Mutations at the interface of a nanobody with an archaeal acylphosphatase

The target was an acylphosphatase, or possibly one domain of it, from a Candidatus Woesearchaeota archaeon. Its site lay between a helix and a neighboring strand, where hydrophobic side chains were flanked by charged ones. All structures and outcomes here reflect computational prediction rather than laboratory measurement.

Target sequence: MHGLWSKAQCKDADMIALSIIIKGRVQGVHYRRFAKQLADRLGLKGWIRNLENGDVEVLVQGARYKLEIFSEGLRKGPPNSRIDSIEIKKVKEDDFSGFSIIEQT

Starting nanobody sequence: QVQLVESGGGLVRPGGSLRLSCAASGSSLILYDMGWYRQAPGKQRELVARISTDGDIDYADSVKGRFTISRDNAKNAVYLQMNSLKPEDTAVYYCNARSLLNGDEEYWGQGTQVTVSS

Co-folded model of the target and the binder:
């Protein structure tokens, strides 16, 4: 039980969750694939989706220093993207098994 | 570590305009709440304008309608457009950054002088 307690407490104590809205030319430019690759490399959890208004929405969770790297990656974006604004809020943590691209139906 | 450098201050006549700039280095501003503060000689430092990481903006009552704060995350900069300037706006203007991720983490620029005089 010691290992389970230690891992859970370290993970929860270090975890921050962010809700991010990215505006600009961010759909149809491989933005979600770019973000997922970065999140996976950093071990971040959450999801990313396209919104009907043309924006991209991200919910991302992890350690502070990883979120700093990820957020800078989102600001730069992939080739052919244009980032007009990024709006970020701290939000309540949730349970995620990985970082997923969510398709709207 | 974030380092902030203000510019754009100067001498202007009443009714004039100035645009202050705050350039950041060392880290991206997208995870920082940003603000402009001012301090006139012999007075306490006061909030002028603040723009949060989620885009919310707050102004001091004394500047509402005359000043506009904005941020440009691509240029890693924050601006204060000051219109209809009055002598009572004379002060040193400071840029401030406060981390969204740690509210105790705060950075200040060195300030830029704004003087509104005939």
């Amino acid at each position: 039980m010691h290992g389970l307690w230690s891992k859970a407490q370290c993970k929860d104590a270090d975890m921050i969750a962010l809700s991010i809205i990215i505006k600009g030319r961010v759909q149809g430019v491989h933005y979600r694939r770019f973000a997922k690759q970065l999140a996976d490399r950093l071990g971040l959890k959450g999801w990313i989706r396209n919104l009907e208004n043309g924006d991209v929405e991200v919910l991302v969770q992890g350690a502070r220093y990883k979120l700093e790297i990820f957020s800078e990656g989102l600001r730069k974006g992939p080739p052919n993207s244009r980032i007009d604004s990024i709006e970020i809020k701290k939000v309540k943590e949730d349970d995620f098994s990985g970082f997923s691209i969510i398709e709207q139906t | 570590q974030v380092q902030l450098v203000e510019s754009g201050g100067g001498l202007v006549r009443p009714g004039g305009s100035l645009r202050l700039s705050c350039a950041a280095s060392g880290s991206s501003l997208i995870l920082y709440d940003m603000g402009w503060y001012r301090q006139a000689p012999g007075k306490q430092r006061e909030l002028v304008a603040r723009i949060s990481t989620d885009g919310d903006i707050d102004y001091a009552d004394s500047v509402k309608g005359r000043f506009t704060i904005s941020r440009d995350n691509a240029k890693n900069a924050v601006y204060l457009q000051m219109n209809s300037l009055k002598p009572e706006d004379t002060a040193v203007y400071y840029c401030n950054a406060r981390s969204l991720l740690n509210g105790d983490e705060e950075y200040w620029g060195q300030g830029t002088q704004v003087t509104v005089s005939s």

Residues were numbered sequentially along each chain, not by an antibody scheme, and all mutations were in the nanobody. Initially, its CDR1 lay against the target helix, CDR2 residues T53 and D54 formed backbone hydrogen bonds with target strand residue I88, and CDR3 reached target I16, R64, I88 and K90. Each variant was made from and compared with the incumbent, the best design up to that point.

The first variant combined L31I in CDR1 with L100E in CDR3. L31 had packed against target E68, S71 and I88, and L100 against target I88 and K90. The pair was predicted to impair binding severely, and no reliable pose emerged. Branching at 31 may have fitted poorly, or glutamate may have been costly beside hydrophobic I88.

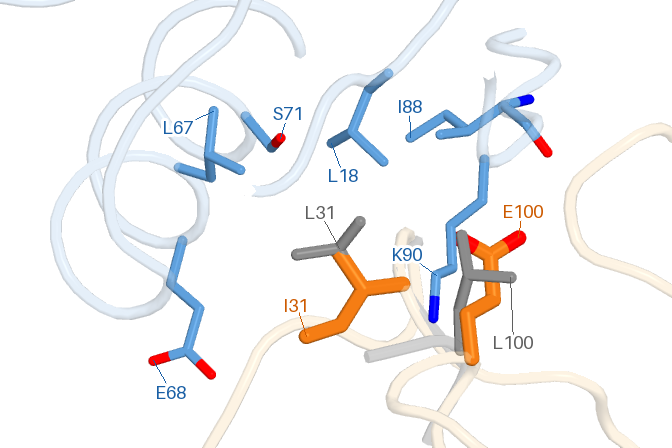
L31I and L100E, overlaid on the earlier pose near target E68, I88 and K90, with old side chains gray, new ones orange and target residues blue. Here and below, any dashes link polar atoms that lie close in one sampled model; some don't hold up in repeat predictions, and the text doesn't count them.

L101I and N102D both altered CDR3, where L101 had rested on target I16 and R64, and N102 had grazed R64. Predicted binding improved, and this variant became the incumbent. I101 kept the packing and added a backbone hydrogen bond to target K90. In CDR1, Y32 gained a hydrogen bond to target R64, and S28 and I30 settled against target E72, although L31 lost target S71. D102 still only grazed R64, but its negative charge may have suited that arginine.

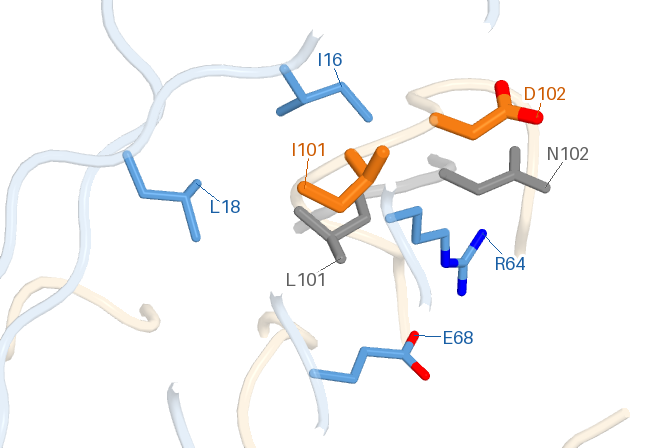
L101I and N102D beside target I16 and R64.

I30E was paired with L100P. In CDR1, I30 had bridged helix and strand, touching target S71, E72, R75, I86 and I88, while L100 lay on target I88 and K90. Modelled binding was greatly impaired, with no dependable pose. Glutamate would put a charge against the target's isoleucines, and proline could have distorted CDR3.

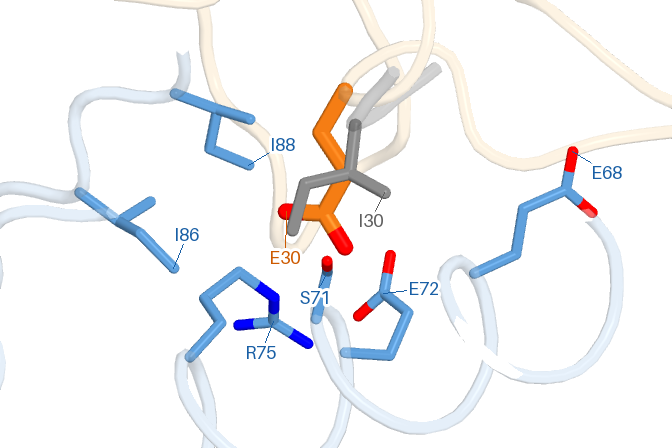
I30E, overlaid on the earlier pose among target S71, R75 and I88.

L31H and D102P replaced a leucine packed on target E68 and I88 and an aspartate at the fringe of target R64. They were predicted to impair binding sharply, and the nanobody could not be placed with confidence. A polar ring may have suited I88 poorly, while proline removed a charge and restricted the loop.

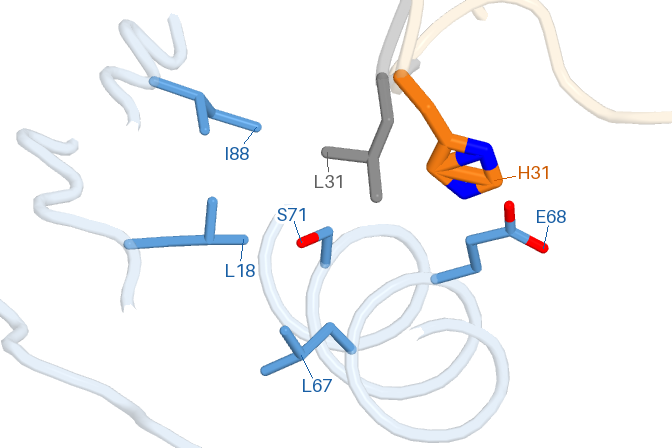
L31H, overlaid on the earlier pose near target E68 and I88.

D56S changed a CDR2 residue with no stable target contact, and S99N a CDR3 residue that brushed target R64. Together they were predicted to improve binding, and both were carried forward. S56 remained uninvolved, and N99 lightly touched target R64 and E68. These marginal contacts did not explain the gain.

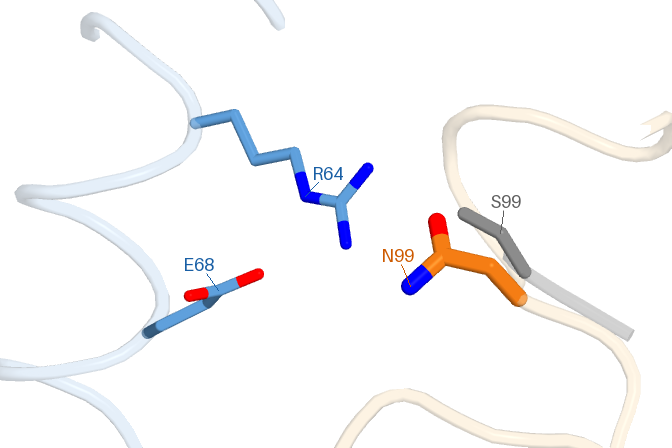
S99N near target R64 and E68.

S28G came with the reversion I101L. In CDR1, S28 had packed on and hydrogen-bonded to target E72, while I101 lay on target I16 and R64. Predicted binding was impaired. L101 held those contacts and added target K90, and L31 regained target S71, but G28 had no lasting contact. Loss of the serine hydroxyl was a plausible cause, though not an isolated one.

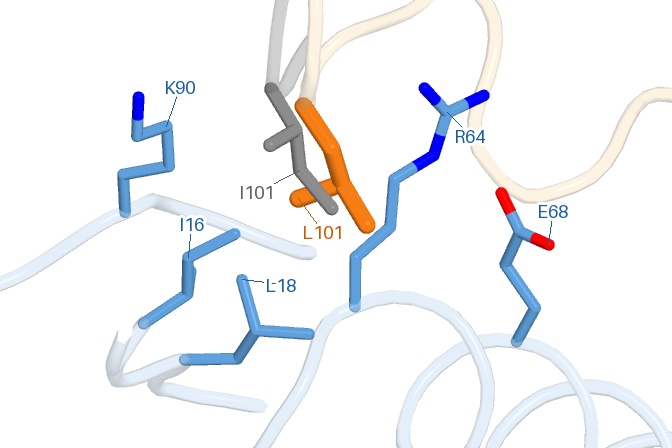
I101L beside target I16, R64 and K90.

Y32D and N99W altered peripheral residues: in this incumbent both Y32 and N99 brushed target R64, and N99 also target E68. The prediction was a large impairment of binding, without a credible pose. Aspartate may have been too short to replace tyrosine, or tryptophan too bulky for the rim.

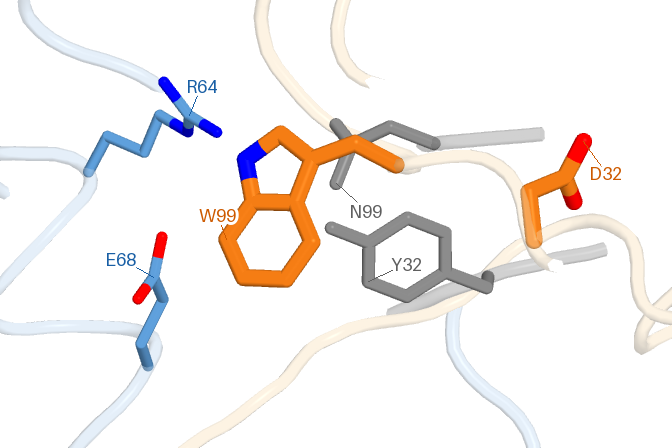
N99W and Y32D near target R64 and E68.

Y32D was also combined with S28H, replacing both the tyrosine beside target R64 and the serine bonded to target E72. Binding was predicted to be severely impaired, and the pose was unresolved. Y32D was thus a shared suspect, although histidine may also have crowded the helix.

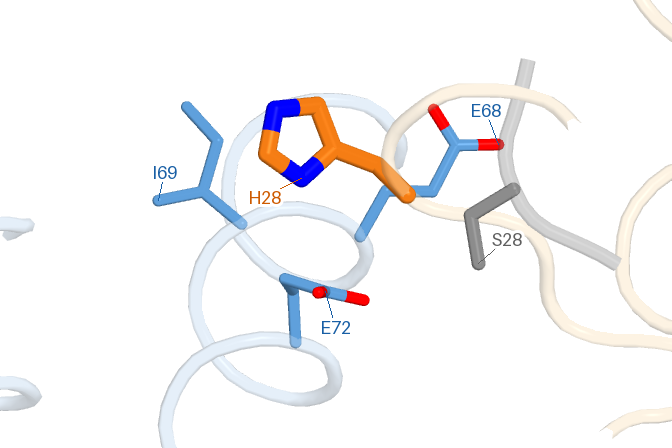
S28H near target E68 and E72.

L29I and L100I exchanged leucines for their isomer. L29, in CDR1, had made no consistent contact, whereas L100 packed on target I88 and K90. The pair improved predicted binding and gave a new incumbent. I29 stayed out of contact, and I100 only skimmed target L18, I88 and K90. The contacts offered no explanation, but isoleucine's branching near the backbone might have favored a suitable loop shape.

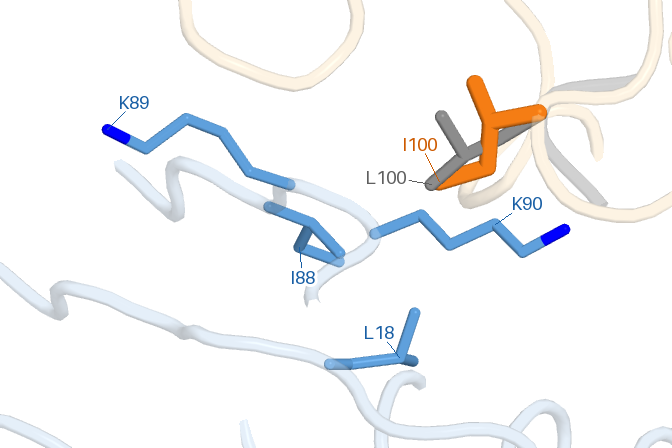
L100I beside target L18, I88 and K90.

I30Y and N99F introduced aromatic rings in place of the isoleucine between the target's helix and strand and the asparagine grazing target R64. Computed binding was heavily impaired, and no trustworthy pose was found. Either ring may have been too large for its position.

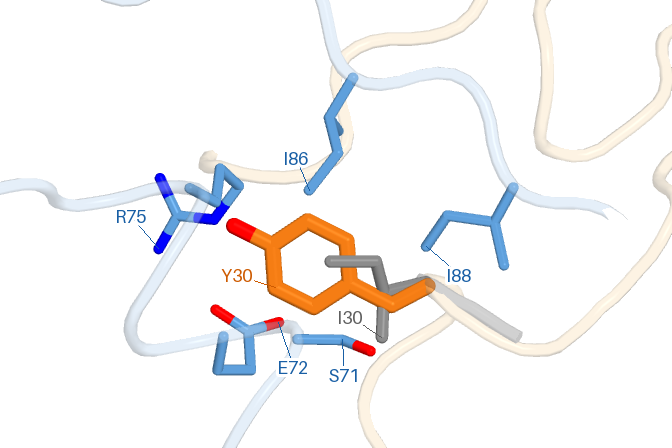
I30Y, overlaid on the earlier pose among target S71, R75 and I88.

I30L, at the same helix–strand contact, was joined by I101P. I101 had packed on target I16 and R64, with its backbone bonded to target K90. A large impairment of binding was predicted, and the pose shifted. L30 lost target E72 and R75, and P101 retained only target I16. L31 moved from target I88 toward L67 and R64, and the hydrogen bonds of S28 and Y32 disappeared. Proline lacks a backbone NH and leucine differs in shape from isoleucine, so either could have displaced the loops.

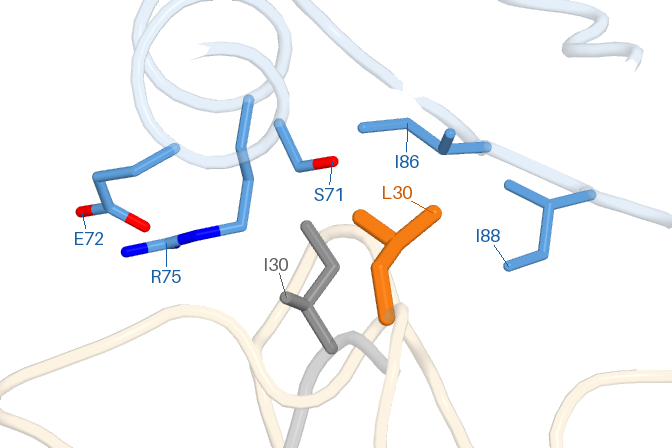
I30L among target S71, I86 and I88.

S28G was next paired with I100L, changing the serine bonded to target E72 and the isoleucine that skimmed target L18, I88 and K90. This was predicted to impair binding. L100 packed more fully on I88 and K90, while G28 lost E72. The extra packing apparently did not offset the missing hydrogen bond, or leucine was itself less suitable.

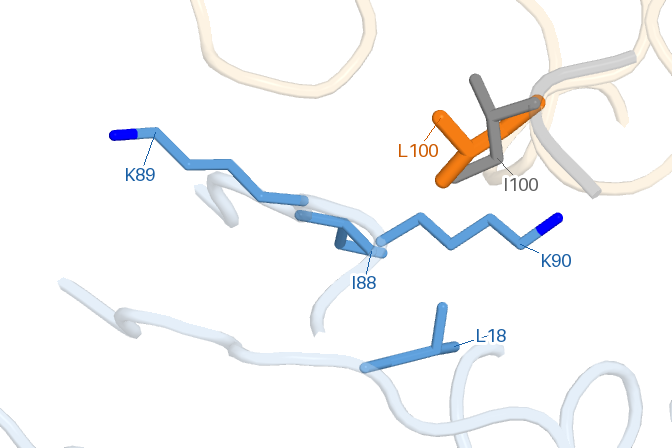
I100L beside target I88 and K90.

I30R and L31V changed adjacent CDR1 residues that both packed on target I88, with I30 also reaching target R75 and L31 target L18 and E68. Predicted binding suffered greatly, and the complex had no reliable pose. Arginine could have been repelled by R75, and the shorter valine could have left a gap.

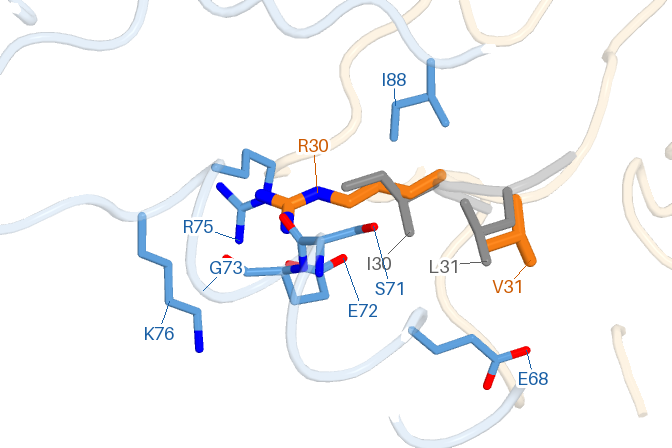
I30R and L31V, overlaid on the earlier pose near target E68, R75 and I88.

D54V was combined with I101E. D54 had paired its backbone with target I88 and packed on target K89, while I101 contacted target I16, R64 and K90. The variant was predicted to impair binding severely and could not be confidently placed. Valine removed a negative charge near K89, and glutamate put one against hydrophobic I16, either of which may have been costly.

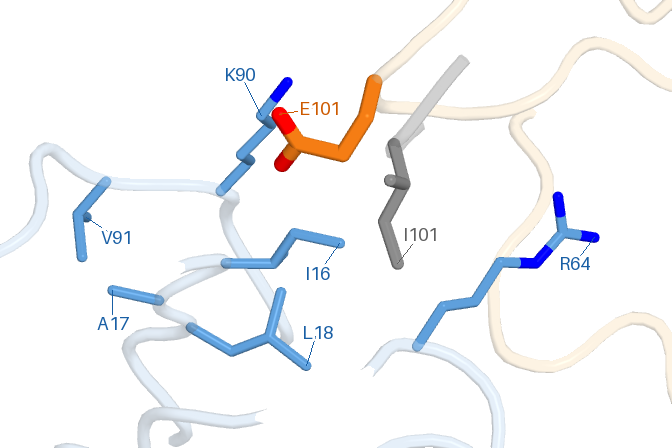
I101E, overlaid on the earlier pose near target I16, R64 and K90.

S28G and I101L were then applied to the current incumbent, in which S28 bonded to target E72 and I101 contacted target I16, R64 and K90. Modelled binding was again impaired. G28 scarcely reached E72, L101 kept its packing but lost the backbone bond to K90, and Y32 lost its bond to R64. These missing hydrogen bonds probably contributed.

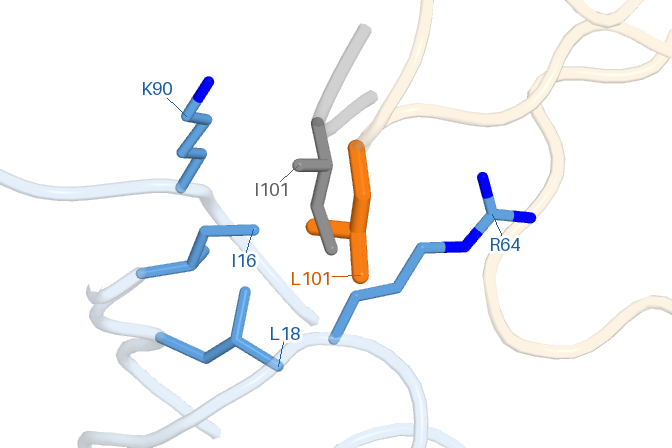
I101L beside target I16, R64 and K90.

D54I and E105G replaced the aspartate on target I88 and K89 and the CDR3 glutamate that formed a salt bridge with target R64. Binding was predicted to be greatly impaired. I54 packed on target E87 and K89 but lost the backbone bond to I88, G105 made no steady contact, and S28 and I30 lost target E72. D102 took over the salt bridge and I100 packed on I88, apparently without making up for the lost anchors.

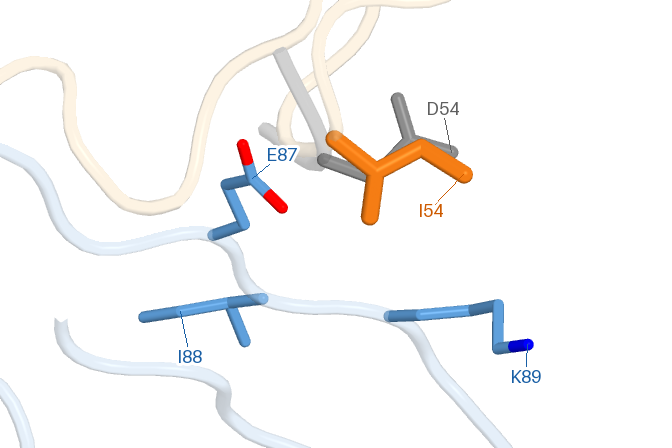
D54I beside target E87, I88 and K89.

I30D and I101Q put polar side chains where isoleucines had covered target I86 and I88 on one side and target I16 on the other. They sharply impaired predicted binding, leaving the pose uncertain. Burying polar groups against those hydrophobic residues was probably unfavorable.

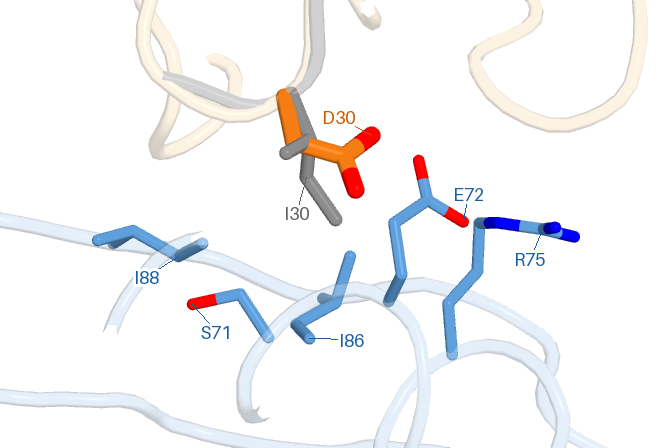
I30D, overlaid on the earlier pose among target S71, I86 and I88.

D54Y and I101V changed the aspartate along target I88 and K89 and the isoleucine on target I16 and R64. A severe impairment of binding was predicted, with no dependable pose. Tyrosine may have disrupted the strand pairing, or valine may have been too short to cover I16.

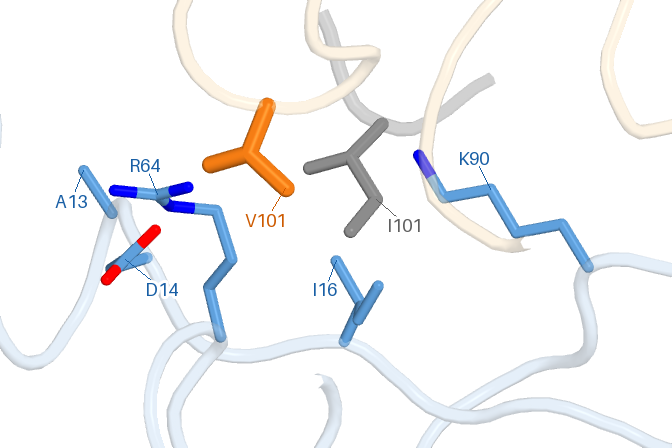
I101V near target I16, R64 and K90.

The best design carried L29I, D56S, S99N, L100I, L101I and N102D. Its interface was confidently modelled, and its predicted binding was greatly improved over the start. Because mutations came in pairs, no single one could be credited.

Final nanobody sequence: QVQLVESGGGLVRPGGSLRLSCAASGSSIILYDMGWYRQAPGKQRELVARISTDGSIDYADSVKGRFTISRDNAKNAVYLQMNSLKPEDTAVYYCNARNIIDGDEEYWGQGTQVTVSS

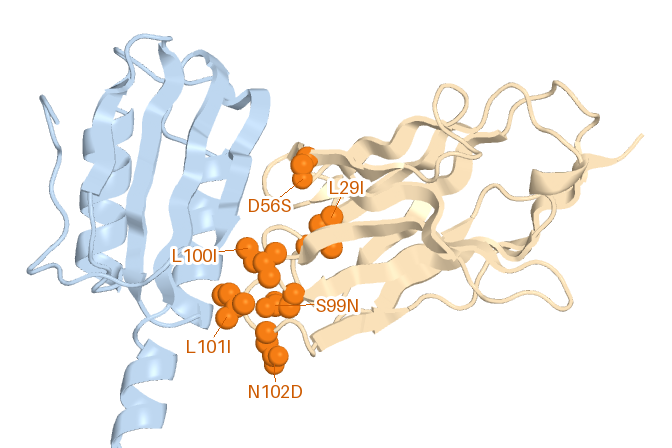
The final complex, with the target pale blue, the nanobody pale orange and side chains differing from the start as orange spheres.

For this target, the predictions favored an aliphatic core: nanobody I30 spanning the helix and strand, L31 on target L18, E68 and I88, and I101 on target I16 and R64. Around it they favored polar anchors, namely the small hydroxyl side chain of S28 for target E72, Y32 and acidic E105 for target R64, and T53 and D54 pairing their backbones with target I88. Gains came with leucine-to-isoleucine exchanges and small polar changes at the rim. With the caveat that each was tested alongside another mutation, the predictions argued against charged, polar or aromatic residues in the core, prolines in CDR3, aromatic rings at 99, hydrophobic replacements for D54, and removal of the anchoring side chains at 28, 32 and 105.